Q: This site on TfoX, a competence protein from Rhizobium, mixes aromatic and other nonpolar side chains with many arginines. How does a minibinder cover the greasy patches while accommodating all that positive charge?

The target sequence is: MTSEATRGLALDFAGQIAPAGCIDIRRFFGGSALVRNGAQFGFVMKGTLYLRVDEAMRAEFEADGSEPFSYRAAGREVTVRRYYAVPAHVIDDPALLHSYAERALHATPTPAIGSPTRSWPSPRLANA

The starting binder is: HLSRKRLKRIVKREFLRTIAYIEENDKELGKAGDRMYNNAIVLFIKAMDALGGVEFDINAEDEEEQ

This is the structural model for those sequences.
Amino acid sequence: MTSEATRGLALDFAGQIAPAGCIDIRRFFGGSALVRNGAQFGFVMKGTLYLRVDEAMRAEFEADGSEPFSYRAAGREVTVRRYYAVPAHVIDDPALLHSYAERALHATPTPAIGSPTRSWPSPRLANA
Amino acid sequence: HLSRKRLKRIVKREFLRTIAYIEENDKELGKAGDRMYNNAIVLFIKAMDALGGVEFDINAEDEEEQ
């Protein structure tokens, strides 16, 4: 998957999670980071969405068979237990994805300076 | 000419080493590990922007994961 396609996918996820302008998309190792107020609460890499997890979320994702992000460095595999692949059933359910993304943001410490709100409104419903 | 490419590689390597250290020492670091992790990500993104500009991210080396 190209960097441009990955950015497009990240924008799609961001739009499902929050209104336009609430989530910044940044480059991250050939993928795209989802950032709110300096907090990277998720990222998309090689077509997979990863979310920051707390202990409860980690247990839920592991129970669904999801694995943490990992990479190789200096000939060994490094497991990044702070970010897990989002299960397919969550990806397929916008309300559930929104809920987990909000939990991911709360699980992500903000930078020391200028920490505004740690939540965002639900995506706007256009249907009446 | 190769100096920018080399600097990007060094920054990427040091970031990955930093993340590995934090994850491998998670119990000892506790909540401080979370702050260190988030600060490292913020600093990494800023450093890569400063070194690469817009066009550099589509480079073939950005597609290699390690």

A: It starts with two helices that offer both nonpolar and acidic side chains. Each variant mutates the binder and is compared with the current lead, initially the starting design. All structures and outcomes here are computed, with no experiment to confirm them.

Q: Does predicted binding get worse or better with D57S?

A: Most likely neither. In this design, neither aspartate nor serine at this loop position keeps a steady contact with the target, so there appears to be little to lose. D57 stays.

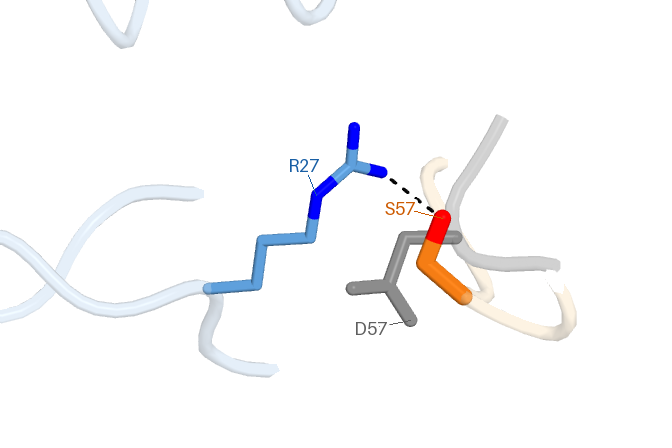
D57S is shown near target R27, with the old side chain gray, the new one orange and the target blue. These views use one predicted model apiece and draw its polar contacts as dashes; only those that persist from model to model count as bonds in the text.

Q: Should E23D be considered a downgrade?

A: Yes, a large predicted downgrade. E23, in helix 1, lies against target V80, hydrogen-bonds to the R81 backbone and forms a salt bridge with R82. With aspartate, no reliable binding arrangement emerges. The charge is the same, so the missing methylene probably costs the necessary reach.

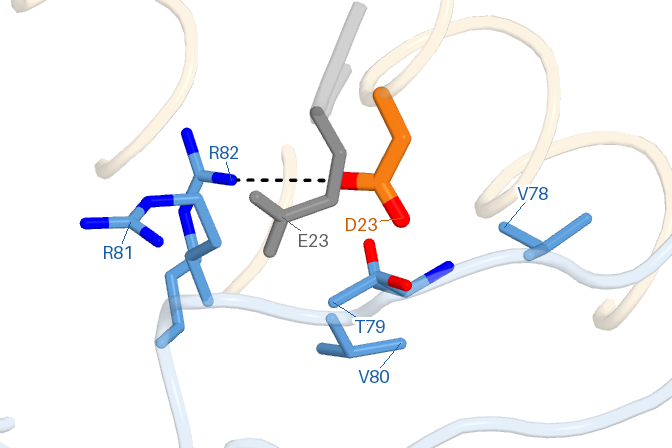
E23D is shown with target V80, R81 and R82.

Q: Can F44H/V54D out-bind the current lead?

A: Yes, it is predicted to, and it becomes the current lead. In helix 2, H44 retains the phenylalanine's contacts with target F28 and F29. In the loop, V54 only grazes target R27, whereas D54 rests against R27, F28 and F29, hydrogen-bonds to the F29 backbone and pairs backbone to backbone with G30. Binder N59 also gains a hydrogen bond to the target's R72 backbone. Better loop anchoring is a plausible reason, though neither mutation can be credited alone.

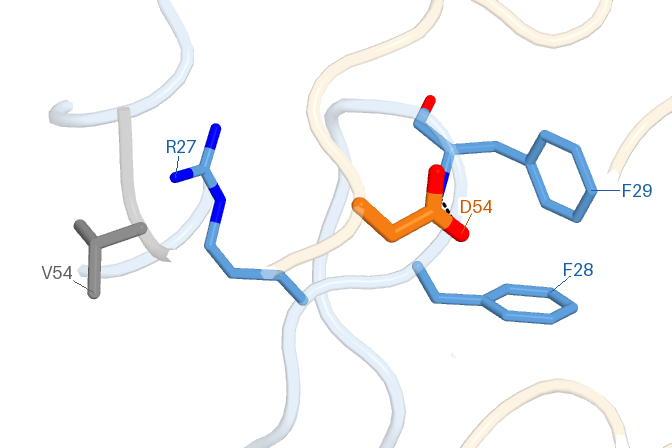
V54D is shown with target R27, F28 and F29, the old binder overlaid on the new pose.

Q: Would I58V be expected to raise or lower binding?

A: Neither, most likely. The smaller loop residue loses target M45 but still reaches F29, F69 and Y71, which seems sufficient. The current lead keeps I58.

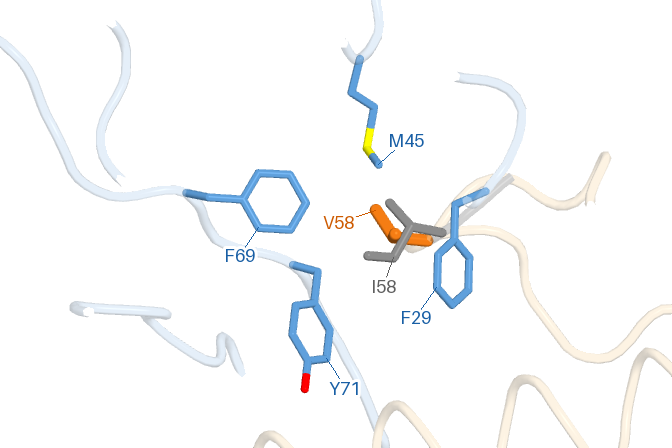
I58V is shown with target F29, M45, F69 and Y71.

Q: Is modelled binding worse or better with E23M?

A: Worse, most likely. Methionine lies along target V80 and R82 but gives up the salt bridge and the hydrogen bond to the R81 backbone. Nonpolar contact apparently cannot replace the carboxylate.

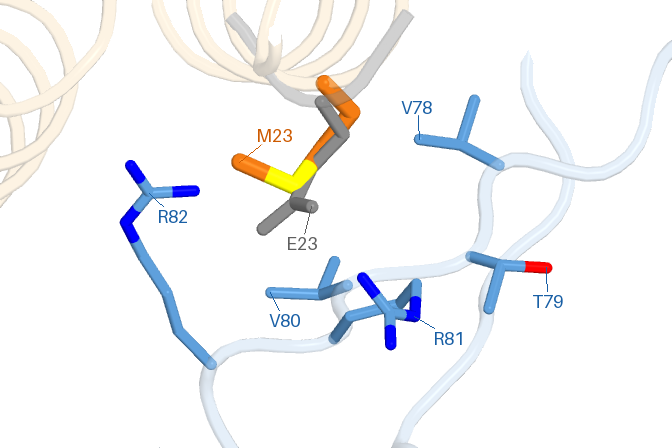
E23M is shown with target V80, R81 and R82.

Q: Does E23D/D26L count as a downgrade?

A: Yes, a severe one in the prediction, with no dependable pose. Both original helix 1 residues form salt bridges with target R82, and this variant shortens one and makes the other nonpolar. E23D alone already does similar damage to the starting design, so the share of D26L is unknown.

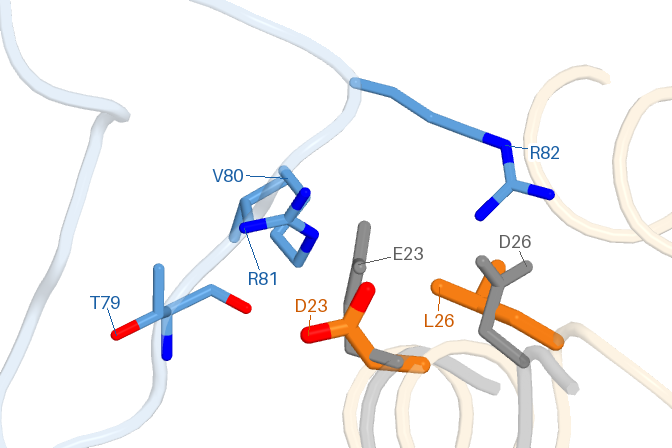
E23D/D26L is shown with target T79, V80, R81 and R82.

Q: Can L16F beat the current lead?

A: No, its predicted binding falls far short. L16, in helix 1, sits against target F29 and Y71, and its backbone hydrogen-bonds to Y71. With phenylalanine the binder cannot be placed confidently, perhaps because a rigid ring fits poorly between those aromatics.

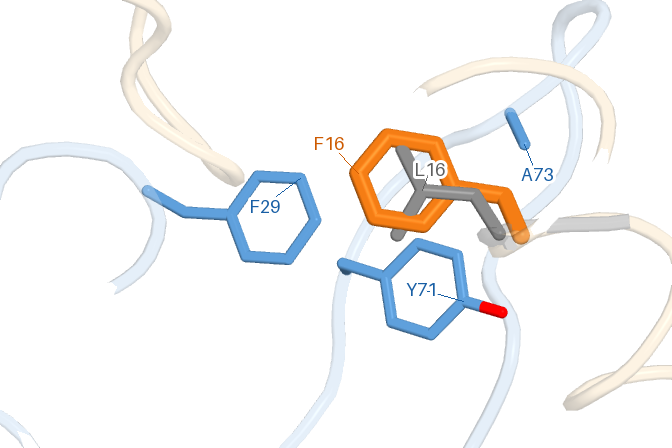
L16F is shown with target F29, Y71 and A73.

Q: Would L16E be expected to raise or lower binding?

A: Lower it sharply, again leaving the pose uncertain. Glutamate would put a charge where leucine covers target F29 and Y71. Taken together, the two replacements suggest a need for both nonpolar character and suitable shape.

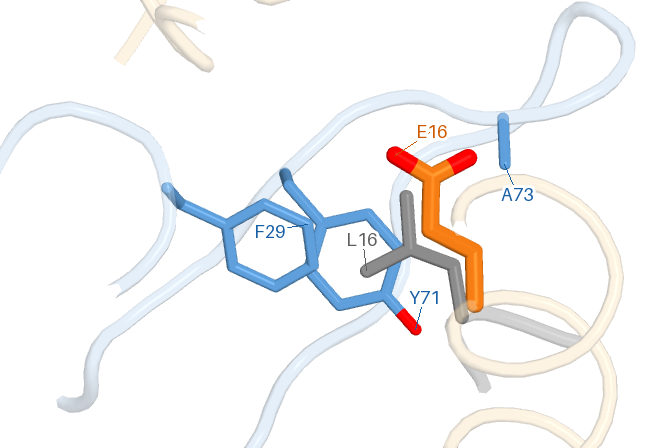
L16E is shown with target F29, Y71 and A73.

Q: Does I19L make predicted binding worse or better?

A: Worse, most likely. I19, in helix 1, presses against target Y71, which leucine only brushes. A backbone hydrogen bond between binder F56 and target G30 also disappears. The side chains are the same size, so the position of the branch probably matters.

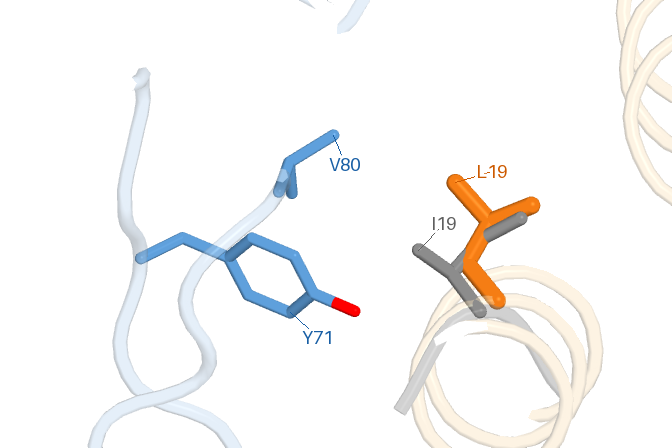
I19L is shown with target Y71 and V80.

Q: Should F15I be considered a downgrade?

A: Yes, a predicted downgrade. F15, in helix 1, spans target F28 and F29, while isoleucine reaches only F29. Binder I41 and I58 gain contacts, but D54 loses its packing with target F28 and its backbone bond to G30. The broad ring seems better suited to this aromatic pair.

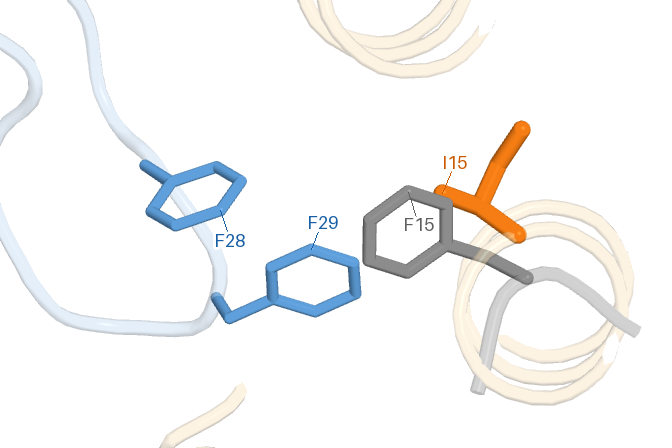
F15I is shown with target F28 and F29.

Q: Can E23K out-bind the current lead?

A: No, it is predicted to fall well short, with no convincing complex. Lysine would bring positive charge toward target R82 and cannot accept a hydrogen bond from the R81 backbone, which plausibly explains the loss.

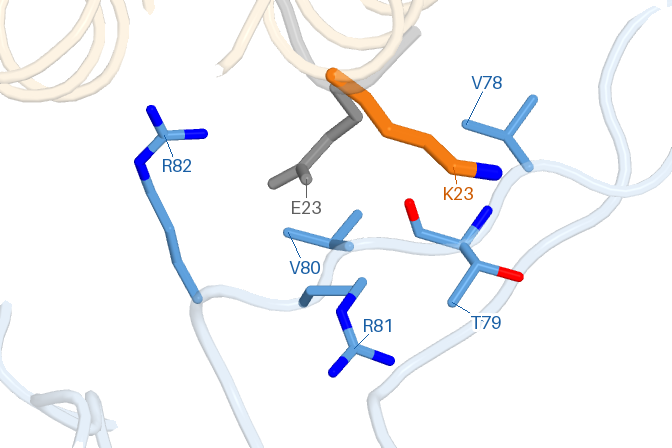
E23K is shown with target V80, R81 and R82.

Q: Would D54H/N59I raise or lower expected binding?

A: Lower it, most likely. D54 holds the loop against target R27 through G30, and N59 meets target Y71 and the R72 backbone. Neither replacement keeps a steady contact. The binder shifts, also breaking the links from its F56, D57 and I58 to target G30, K46 and F29, respectively. The loop seems to lose its anchoring, though either mutation could be responsible.

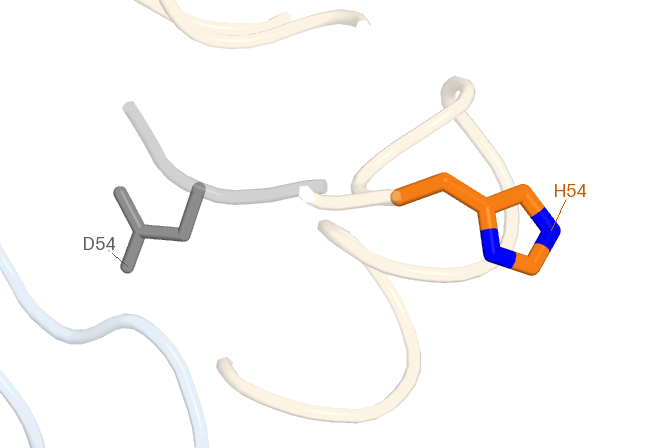
D54H is shown with the old binder overlaid on the new pose and no target residue near enough to draw.

Q: Does computed binding get worse or better with Y37F?

A: Better, most likely, and this becomes the current lead. The helix 2 ring still sits against target V80, R82 and Y83, and binder I41 gains contact with target F28. The hydroxyl may be costly to bury, but the ring's unchanged contacts do not establish a reason.

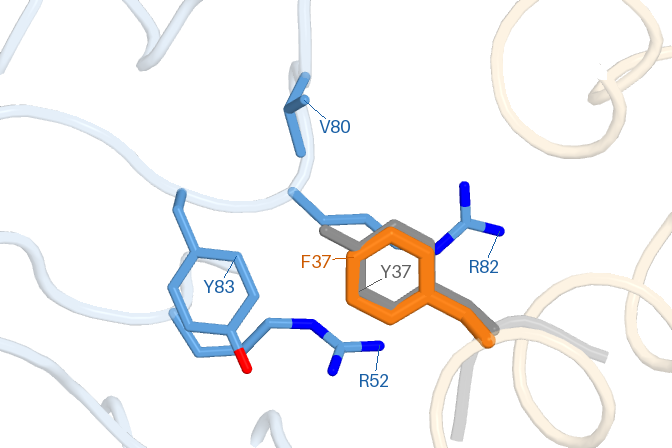
Y37F is shown with target R52, V80, R82 and Y83.

Q: Is D54L a downgrade from that lead?

A: Yes, a large predicted one. Leucine merely skims target R27, giving up aspartate's contact with F28 and the hydrogen bonds to F29 and G30. Despite some new helix 2 contacts, binder E55 loses its salt bridge with target R27, and binder N59 its bond to target R72. This suggests that the small polar side chain helps seat the whole loop.

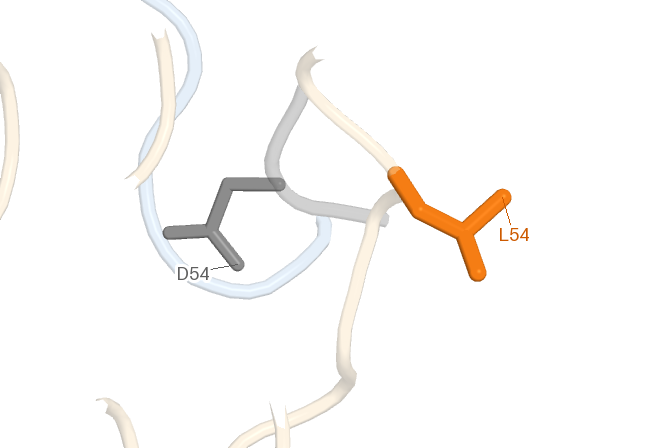
D54L is shown with the old binder overlaid on the new pose and no target residue within drawing range.

Q: Can F56L out-bind the current lead?

A: Yes, by prediction it can, and it takes over as the current lead. Either loop residue makes only glancing contact with target F29 and G30. Binder L16 loses contact with target F29, and binder E55 its salt bridge with target R27, so the contacts do not explain the gain.

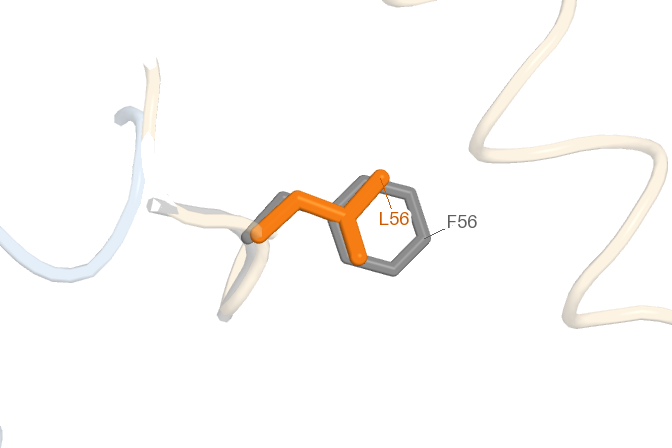
F56L is shown with no target residue close enough to draw.

Q: Would D57E be expected to raise or lower binding?

A: Neither; it likely leaves binding unchanged. In the current lead's loop, D57 forms a salt bridge with target K46, whereas glutamate only grazes K46 and F29. Binder L16 regains target F29 as binder D54 loses its packing there. The bridge may matter little, or the changes may cancel. D57 stays.

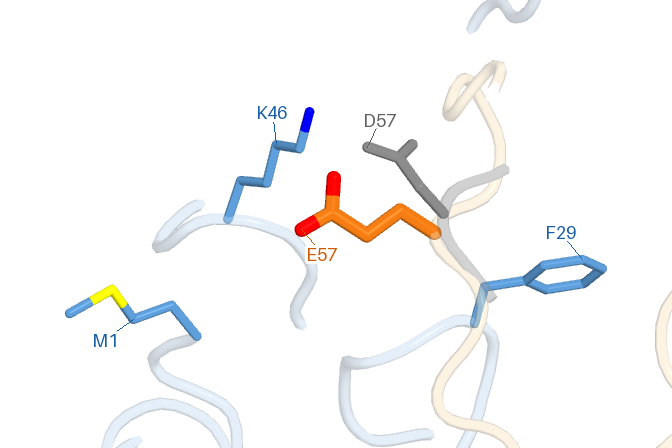
D57E is shown with target M1, F29 and K46.

Q: Is predicted binding worse or better with G33W?

A: Much worse, most likely. G33, in helix 2, lies just within reach of target R82, and tryptophan leaves no trustworthy pose. Its bulk probably crowds an arginine that several binder acids engage.

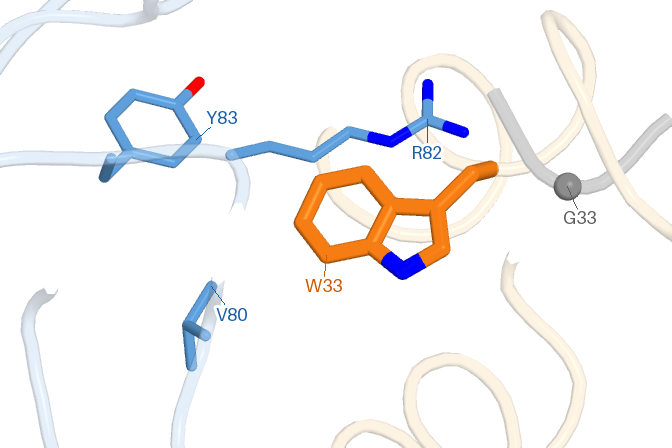
G33W is shown with target V80, R82 and Y83.

Q: Should I41S be considered a downgrade?

A: No, the prediction is essentially a lateral move. Serine at this helix 2 position keeps contact with target Q40 and loses F28, suggesting that the extra packing is dispensable. The current lead retains I41.

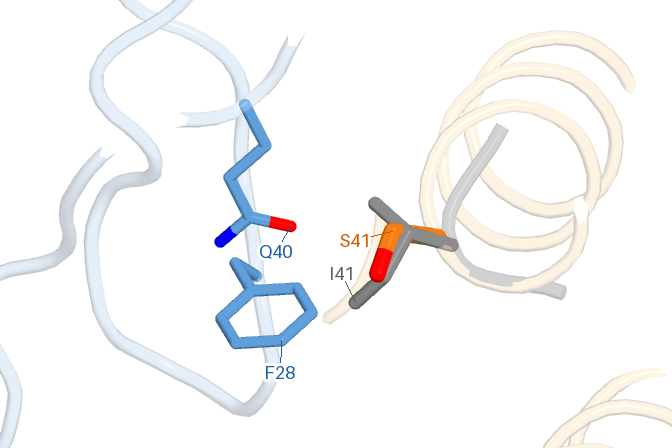
I41S is shown with target F28 and Q40.

Q: Can H44L/N59Y out-bind the current lead?

A: No, it is predicted to fall far short. L44 meets target F28 and F29 just as histidine does. In the loop, Y59 turns toward target M45, K46 and F69, abandoning asparagine's contact with Y71 and its hydrogen bond to the R72 backbone. Binder I45 and D54 also lose some packing. The lost bond may contribute, but the two mutations' effects cannot be separated.

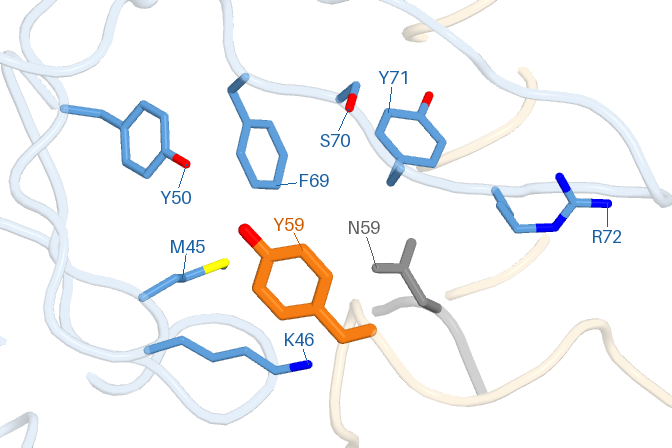
N59Y is shown with target M45, K46, F69, Y71 and R72.

Q: Which design ranks highest overall?

A: The one carrying Y37F/F44H/V54D/F56L, which is predicted to bind far better than the start and has a confidently modelled interface.

Its sequence is: HLSRKRLKRIVKREFLRTIAYIEENDKELGKAGDRMFNNAIVLHIKAMDALGGDELDINAEDEEEQ

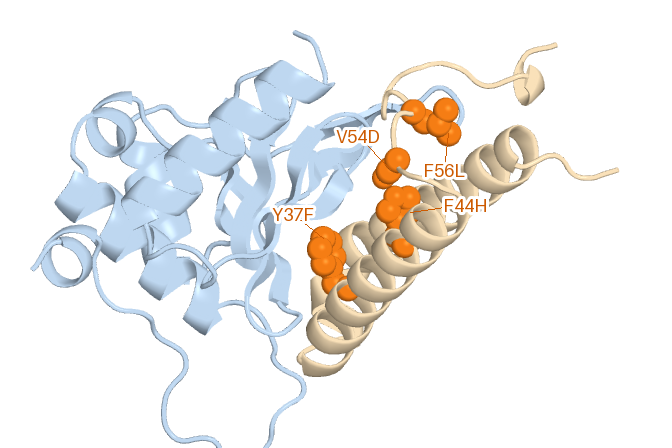
The final complex is shown with the target pale blue, the binder pale orange and side chains that differ from the start as orange spheres.

Q: What does this target want from a binder?

A: The predictions favor acids facing its arginines. Glutamate at binder position 23 reaches target R81 and R82, and shorter, neutral or positive replacements all fare worse. Binder E24, D26 and D34 add salt bridges to target R76, R82 and R52, though none is varied alone.

Over target F28, F29 and Y71, they favor closely fitted nonpolar side chains, namely binder F15, L16 and I19. Phenylalanine is preferred to tyrosine at binder position 37, against target V80, R82 and Y83. In the binder's loop, they favor D54 hydrogen-bonding to the target backbone, and leucine over phenylalanine at 56. Binder H44 and N59 belong to the best design, but their evidence comes only from paired mutations.

Binder positions 41, 57 and 58 tolerate the replacements tried. The predictions argue against a ring or a negative charge at 16, great bulk at 33 and a greasy side chain at 54, and they show that swaps as mild as E23D or I19L can be costly.